The target was the energy transducer TonB from Bacteroidota, possibly a single domain of it: MKKIISIFTLIILCSISYGQDQKEEFTIVENMPIFKGCEKKKTQSKRDQCTNVELYKFIVKNVRYPKDLFGQGLSGTTYVTFRVDTTGKVIDERIEGKFPGESGYKFDEEALKVVRQIPTMTPGMTKGEPQAVQYTIPVRFSEK

The starting binder was a nanobody, numbered sequentially along its chain: EVQLVESGGGLVQAGGSLRLSCVASGITVSDAVLAWYRQPPGNERDWVATIMLSMTQYADSVKGRFTVSRDNAKNTLYLQMNSLEPEDTATYYCWDLFDEIWGQGTLVTVSS

Predicted starting complex, target first:
Amino acid sequence: MKKIISIFTLIILCSISYGQDQKEEFTIVENMPIFKGCEKKKTQSKRDQCTNVELYKFIVKNVRYPKDLFGQGLSGTTYVTFRVDTTGKVIDERIEGKFPGESGYKFDEEALKVVRQIPTMTPGMTKGEPQAVQYTIPVRFSEK
Amino acid sequence: EVQLVESGGGLVQAGGSLRLSCVASGITVSDAVLAWYRQPPGNERDWVATIMLSMTQYADSVKGRFTVSRDNAKNTLYLQMNSLEPEDTATYYCWDLFDEIWGQGTLVTVSS
């Protein structure tokens, strides 16, 4: 019994210390959002890794190269920021880093389109309450 | 073509440290999503760590002991492994999410 109480106390103190010492962003999420199909993983860290993999796989599989630019050898990355809200919906998507070059805005538009297609996720949770979580992801384009 | 080549594996005593390298070609590691996995003998491949932009994630079993990082000038991903335990014995693989490419693996053996 004494050892169990000590374990719970240490867990609580570690969470408090981490959040207080280094998080100037003040965004501490106990459970990150979960991408559809990743709920069954055994541990939180495996669900998080599954979510990152499946989210990027979704982007790669669904992003479209602008047809009118195909054949010019253009390759690059658009960085998109978005939020997973308290219901698990993707909202507030915006360009964080533009695709370089004169035609870059067409890639940026395609990156926003694919981010809007992200299916509803399990929302992030902190202290039993849903919490919005912000992401910034690379959306990569290449002619292949 | 995208290629990943792991190195730095070997035999190390429990409590020791080892640094694995994954040299990439055909991609730029600074904007890739890269991960380390490991396959213990007779077991399935398990996730170890992921790096994306400035964000890192770790399996619970390695948190506080392992650190993933990269050197953009050398186009190389690293896994610093400290306080090694016999349970860390495995073949370690580098993985590139966007291209779905694995490296060949490097064997780490931790002896007691």

All structures and outcomes described here were predicted by a model, and none was measured experimentally.

## Step 1: position 52

What M to I at position 52 did, basically, was boost predicted binding. In CDR2, methionine had rested against the target's Y56 and P138, whereas isoleucine kept only Y56, so the contacts alone did not explain the gain. Isoleucine branches close to the backbone and is less flexible, which may have suited this spot. The variant became the parent, the design on which further mutations were made.

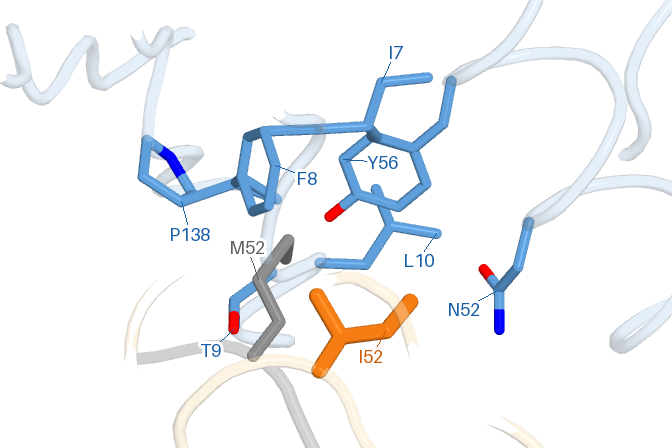
M to I at position 52 near target N52, Y56 and P138, with the old side chain gray, the new one orange and target residues blue. Each close-up shows one of several predicted models, with close polar atoms joined by dashes; the text counts only contacts that most of the models share.

## Step 2: positions 32 and 52

There was reason to expect that A to S at position 32, together with I to M at position 52, made binding weaker. In CDR1, alanine had made no steady contact, and serine only grazed the target's R140. The restored methionine lay against target I137 and P138 instead of Y56, and the binder shifted. Leaving that aromatic ring may have been costly, but the two effects were not separated. The parent was kept.

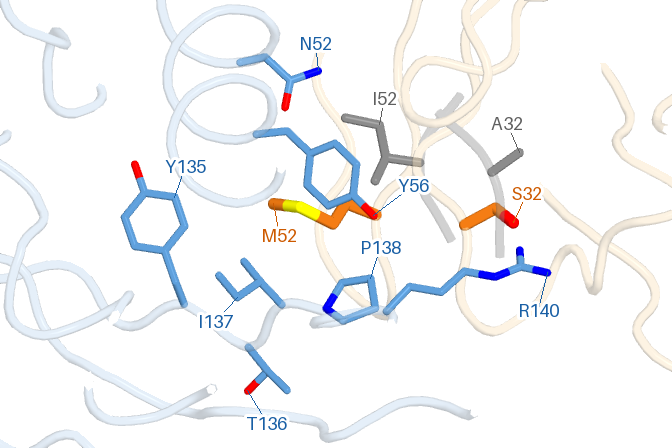
I to M at position 52 and A to S at position 32, with target Y56, I137, P138 and R140.

## Step 3: positions 31 and 98

The mutations evaluated were D to L at position 31 and F to Q at position 98, and the result was a looser predicted binder than the parent. Leucine in CDR1 packed against target Y79, which aspartate had only brushed, along with T77. In CDR3, glutamine gave up phenylalanine's contact with target V60, instead meeting Y56 and hydrogen bonding to the P138 backbone. The pose moved, and the new contacts apparently did not compensate. Both mutations were dropped.

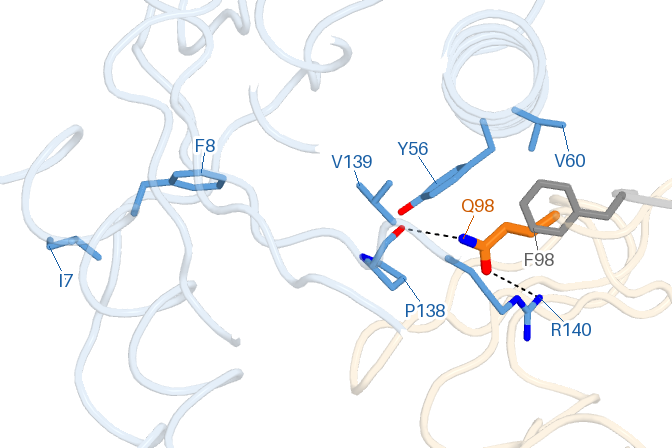
F to Q at position 98, with target Y56, V60 and P138.

## Step 4: positions 55 and 57

For M to Q at position 55 with Q to S at position 57, computed binding was higher. Both CDR2 positions lost contact. M55 had skimmed target N52, while Q55 had no steady partner. Q57 had packed on target D48 and hydrogen bonded to N52, while S57 only lightly touched Q49 and N52.

Elsewhere, the binder's W47 and T50 gained hydrogen bonds to target Q49. The pair may have let this face settle better against the target's helix. Both were carried forward.

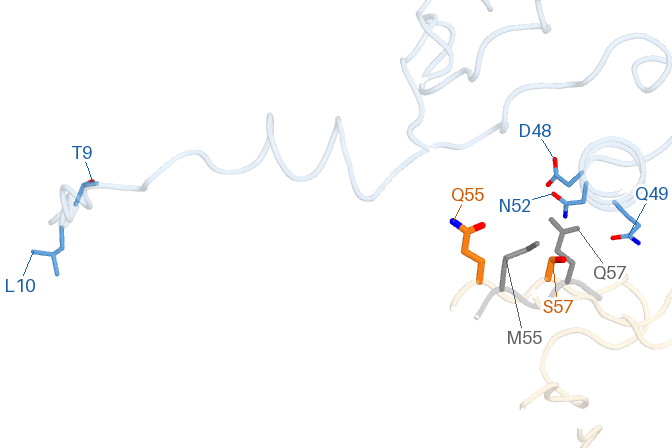
Q to S at position 57 and M to Q at position 55, with target D48, Q49 and N52.

## Step 5: position 100

Here E to F at position 100 kept predicted binding about steady. Glutamate in CDR3 had had no lasting contact, whereas phenylalanine lay against target K57 and V60. A ring can pack on valine and on the hydrocarbon stem of lysine, but this added contact brought no clear benefit. The parent stayed unchanged.

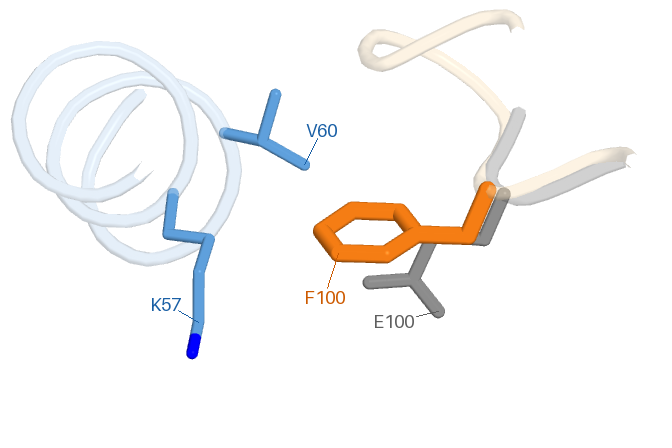
E to F at position 100, with target K57 and V60.

## Step 6: positions 31 and 50

What D to S at position 31 and T to I at position 50 did together was sharply reduce modelled binding. The parent's D31 had hydrogen bonded to target T77 and Y79, and serine kept only the packing. Isoleucine, lacking threonine's hydroxyl, traded the hydrogen bond to target Q49 for packing on N52. The binder's W47 lost its bond to Q49 too. Losing polar links at two sites probably explained the fall, and the pair was discarded.

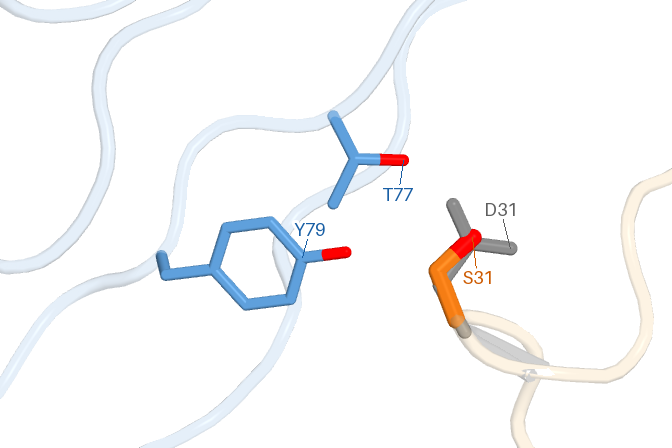
D to S at position 31, with target T77 and Y79.

## Step 7: positions 53 and 58

There was reason to expect that L to Y at position 53 with Y to I at position 58 made binding much weaker. In CDR2, leucine had fitted against target Y79, T136 and P138, and the larger tyrosine missed P138. Position 58 barely reached target S45 with either side chain. A poorer fit against the target's strands was plausible, though Y58 might also have supported the nanobody's own structure. Neither mutation was kept.

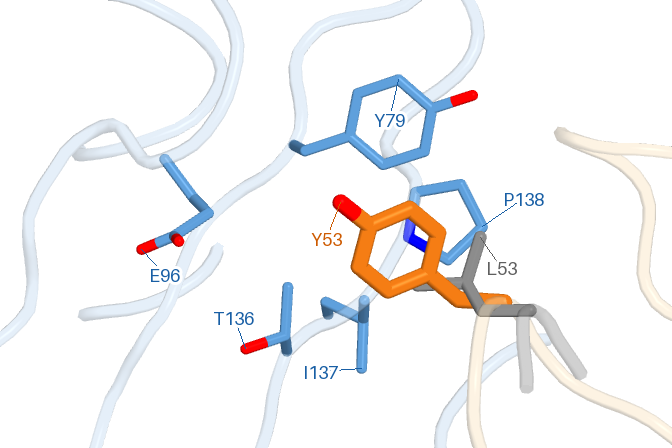
L to Y at position 53, with target Y79, T136 and P138.

## Step 8: positions 31 and 50

The next mutations evaluated were D to M at position 31 and T to Y at position 50, and the variant was predicted to bind far more loosely than the parent. It could not be placed reliably, so its contacts were unknown. Methionine could hardly have replaced aspartate's hydrogen bonds to target T77 and Y79, and tyrosine may have been too bulky where threonine had bonded to Q49. The parent was retained.

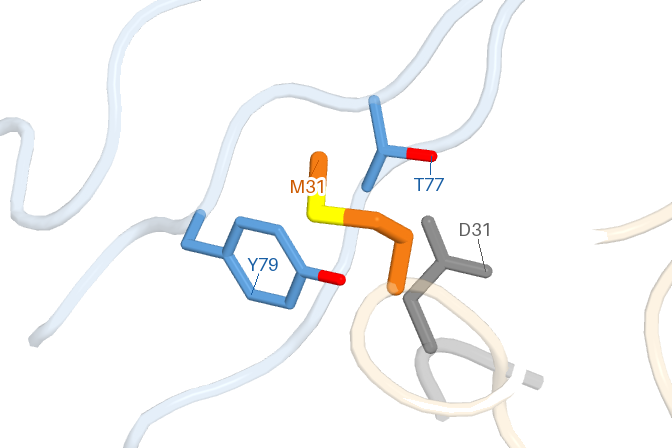
D to M at position 31, with target T77 and Y79.

## Step 9: positions 52 and 58

For I to L at position 52 with Y to F at position 58, predicted binding was much lower. The parent's I52 had packed on target N52 and Y56, and its Y58 had just reached S45. The variant had no dependable pose to compare. Moving a branch point and removing a hydroxyl are modest changes, so shape at 52 or the hydroxyl at 58 may have mattered greatly. Both mutations were set aside.

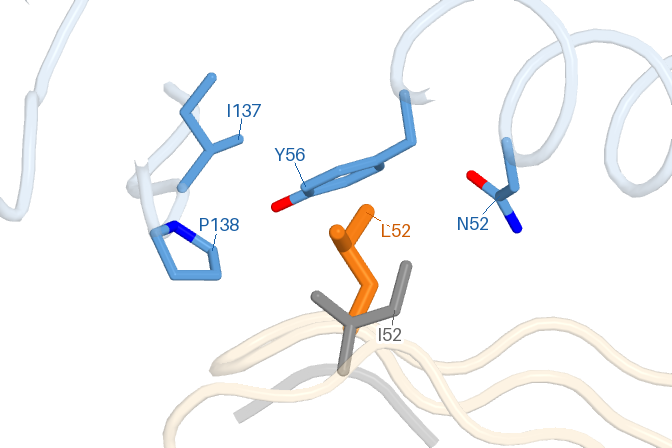
I to L at position 52, with target N52 and Y56.

## Step 10: position 31

Here D to G at position 31 lowered computed binding. Aspartate's packing and hydrogen bonds with target T77 and Y79 gave way to faint contact with Y79 and P138. The binder's S57 gained a hydrogen bond to target N52, evidently not enough to compensate. This single mutation supported the idea that a short carboxylate suited the two target hydroxyls, and D31 stayed.

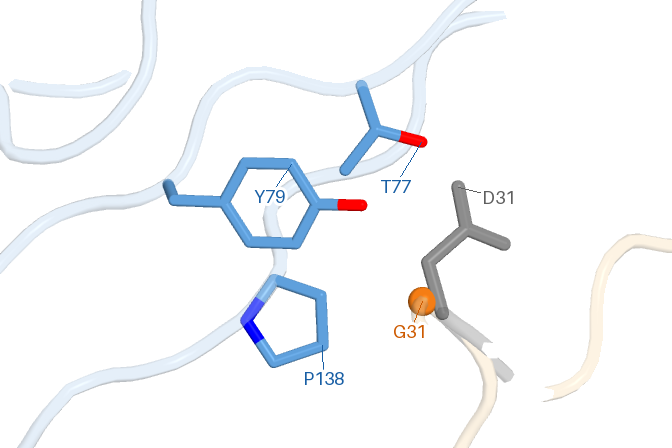
D to G at position 31, with target T77, Y79 and P138.

## Step 11: positions 57 and 97

What S to A at position 57 and L to S at position 97 did was greatly reduce predicted binding. S57 had touched target Q49 and N52 only lightly, whereas L97 in CDR3 had packed against V53 and Y56. Losing that hydrophobic side chain seemed the likelier cause, but the mutations came together and the variant's placement was uncertain. Neither was carried forward.

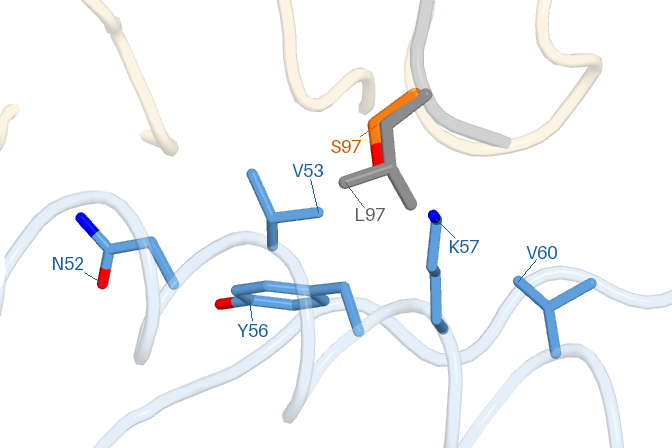
L to S at position 97, with the variant laid onto the parent's pose beside target V53 and Y56.

## Step 12: positions 32 and 100

There was reason to expect that A to G at position 32 with E to F at position 100 made binding stronger. Neither original residue had held a steady contact. Glycine grazed target R140, phenylalanine packed on K57, and the binder's D96 gained a salt bridge to R140.

F100 alone had made little difference on this same parent, so G32 appeared to contribute, by itself or in partnership, perhaps by giving the loops room to adjust. This variant became the parent.

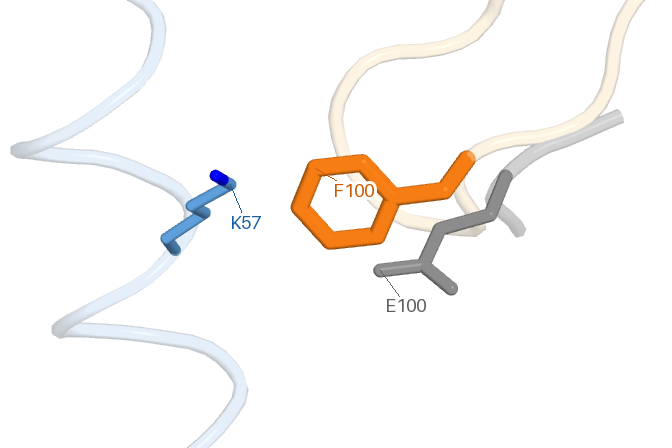
E to F at position 100, with target K57.

## Step 13: position 52

It was I to M at position 52 that was evaluated, this time alone, and the result was a far looser predicted binder than the parent. Isoleucine had packed against target N52 and Y56, while the methionine variant yielded no trustworthy pose. In agreement with step 1, the site seemed to need a compact, branched shape as well as hydrophobicity. I52 remained.

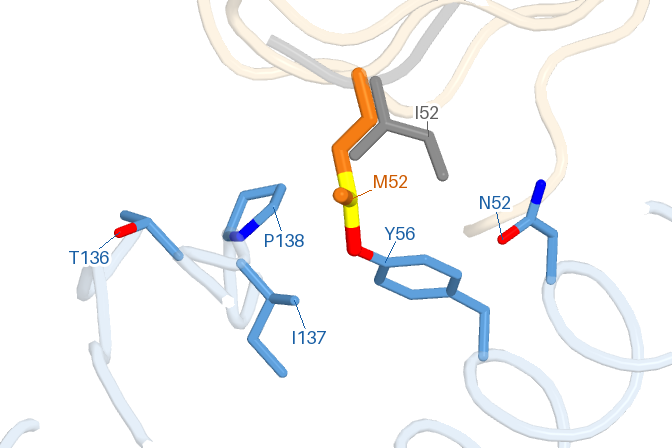
I to M at position 52, with target N52 and Y56.

## Step 14: position 97

For L to G at position 97, modelled binding was much lower. Leucine had covered target N52 and V53, whereas glycine scarcely reached Y56, and the salt bridge from binder D96 to target R140 disappeared. Removing the side chain probably left the helix surface uncovered and loosened CDR3, consistent with step 11. The parent kept L97.

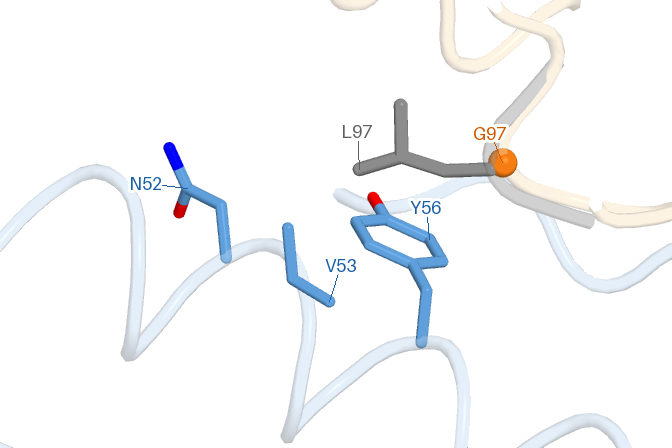
L to G at position 97, with target N52, V53 and Y56.

## Step 15: positions 31 and 33

Here D to E at position 31 with V to N at position 33 lowered predicted binding steeply. D31 had packed on target T77 and Y79 and hydrogen bonded to T77, while V33, also in CDR1, had packed on Y56 and P138. The variant adopted a different pose, with glutamate brushing target T136 and asparagine bonding to its backbone. The longer acid or the loss of a nonpolar contact could have been responsible. The pair was dropped.

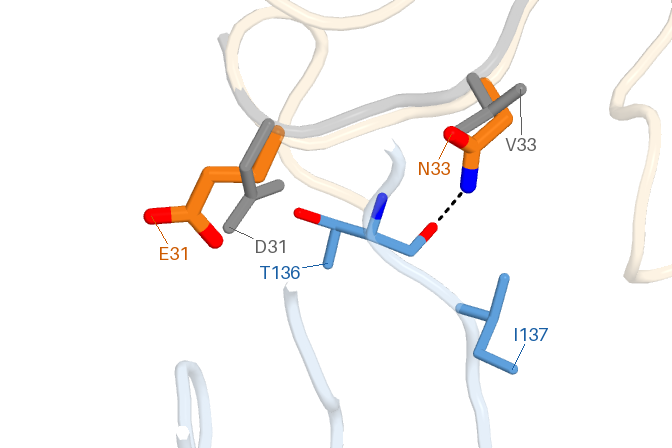
D to E at position 31 and V to N at position 33, with the parent laid onto the new pose beside target T136 and I137.

## Step 16: position 98

What F to W at position 98 did, basically, was boost predicted binding. Phenylalanine had contacted target Y56, V60, P138 and R140. Tryptophan kept all but P138 and added I59 and V139, while the binder's I52 picked up P138. The larger ring seemed to fill the space between helix and strand more fully, outweighing the loss of the salt bridge from binder D96 to target R140. The mutation was kept.

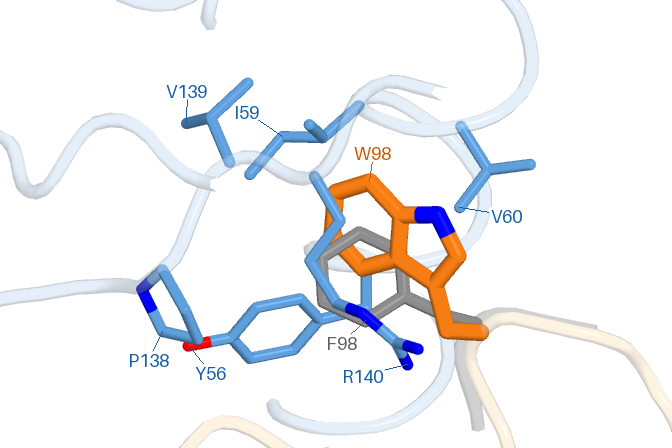
F to W at position 98, with target Y56, I59, V60, P138, V139 and R140.

## The resulting design

The best design came from step 16 and carried G32, I52, Q55, S57, W98 and F100. It was predicted to bind far better than the starting nanobody, with a confidently modelled interface.

Its sequence was: EVQLVESGGGLVQAGGSLRLSCVASGITVSDGVLAWYRQPPGNERDWVATIILSQTSYADSVKGRFTVSRDNAKNTLYLQMNSLEPEDTATYYCWDLWDFIWGQGTLVTVSS

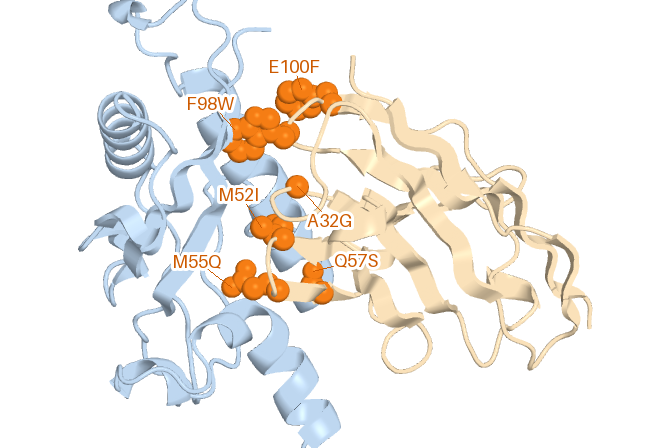
The whole final complex, with the target pale blue, the binder pale orange and side chains that differ from the start as orange spheres.

## What this target wanted

The predictions favored closely fitted hydrophobic side chains over the target's V53, Y56, V60 and P138. The clearest evidence was for a large aromatic at binder position 98, isoleucine at 52 and leucine at 97. The binder's V33 and L53 also packed in this region, though they were only changed in pairs.

Polar contacts surrounded that core. Binder D31 bonded to target T77, binder Y37, W47 and T50 to Q49, and binder D60 to S45, while binder D99 formed a salt bridge with R140. Of these, only D31 was tested alone. Q55 with S57, and G32 with F100, were favored as pairs.

The predictions argued against methionine at 52, stripping the side chain from 97, and replacing D31. More tentatively, they discouraged bulk at 50 and 53, polar residues at 33 and 98, and changes to Y58. Added contact did not reliably improve predicted binding, and the shape and placement of each side chain appeared to matter more.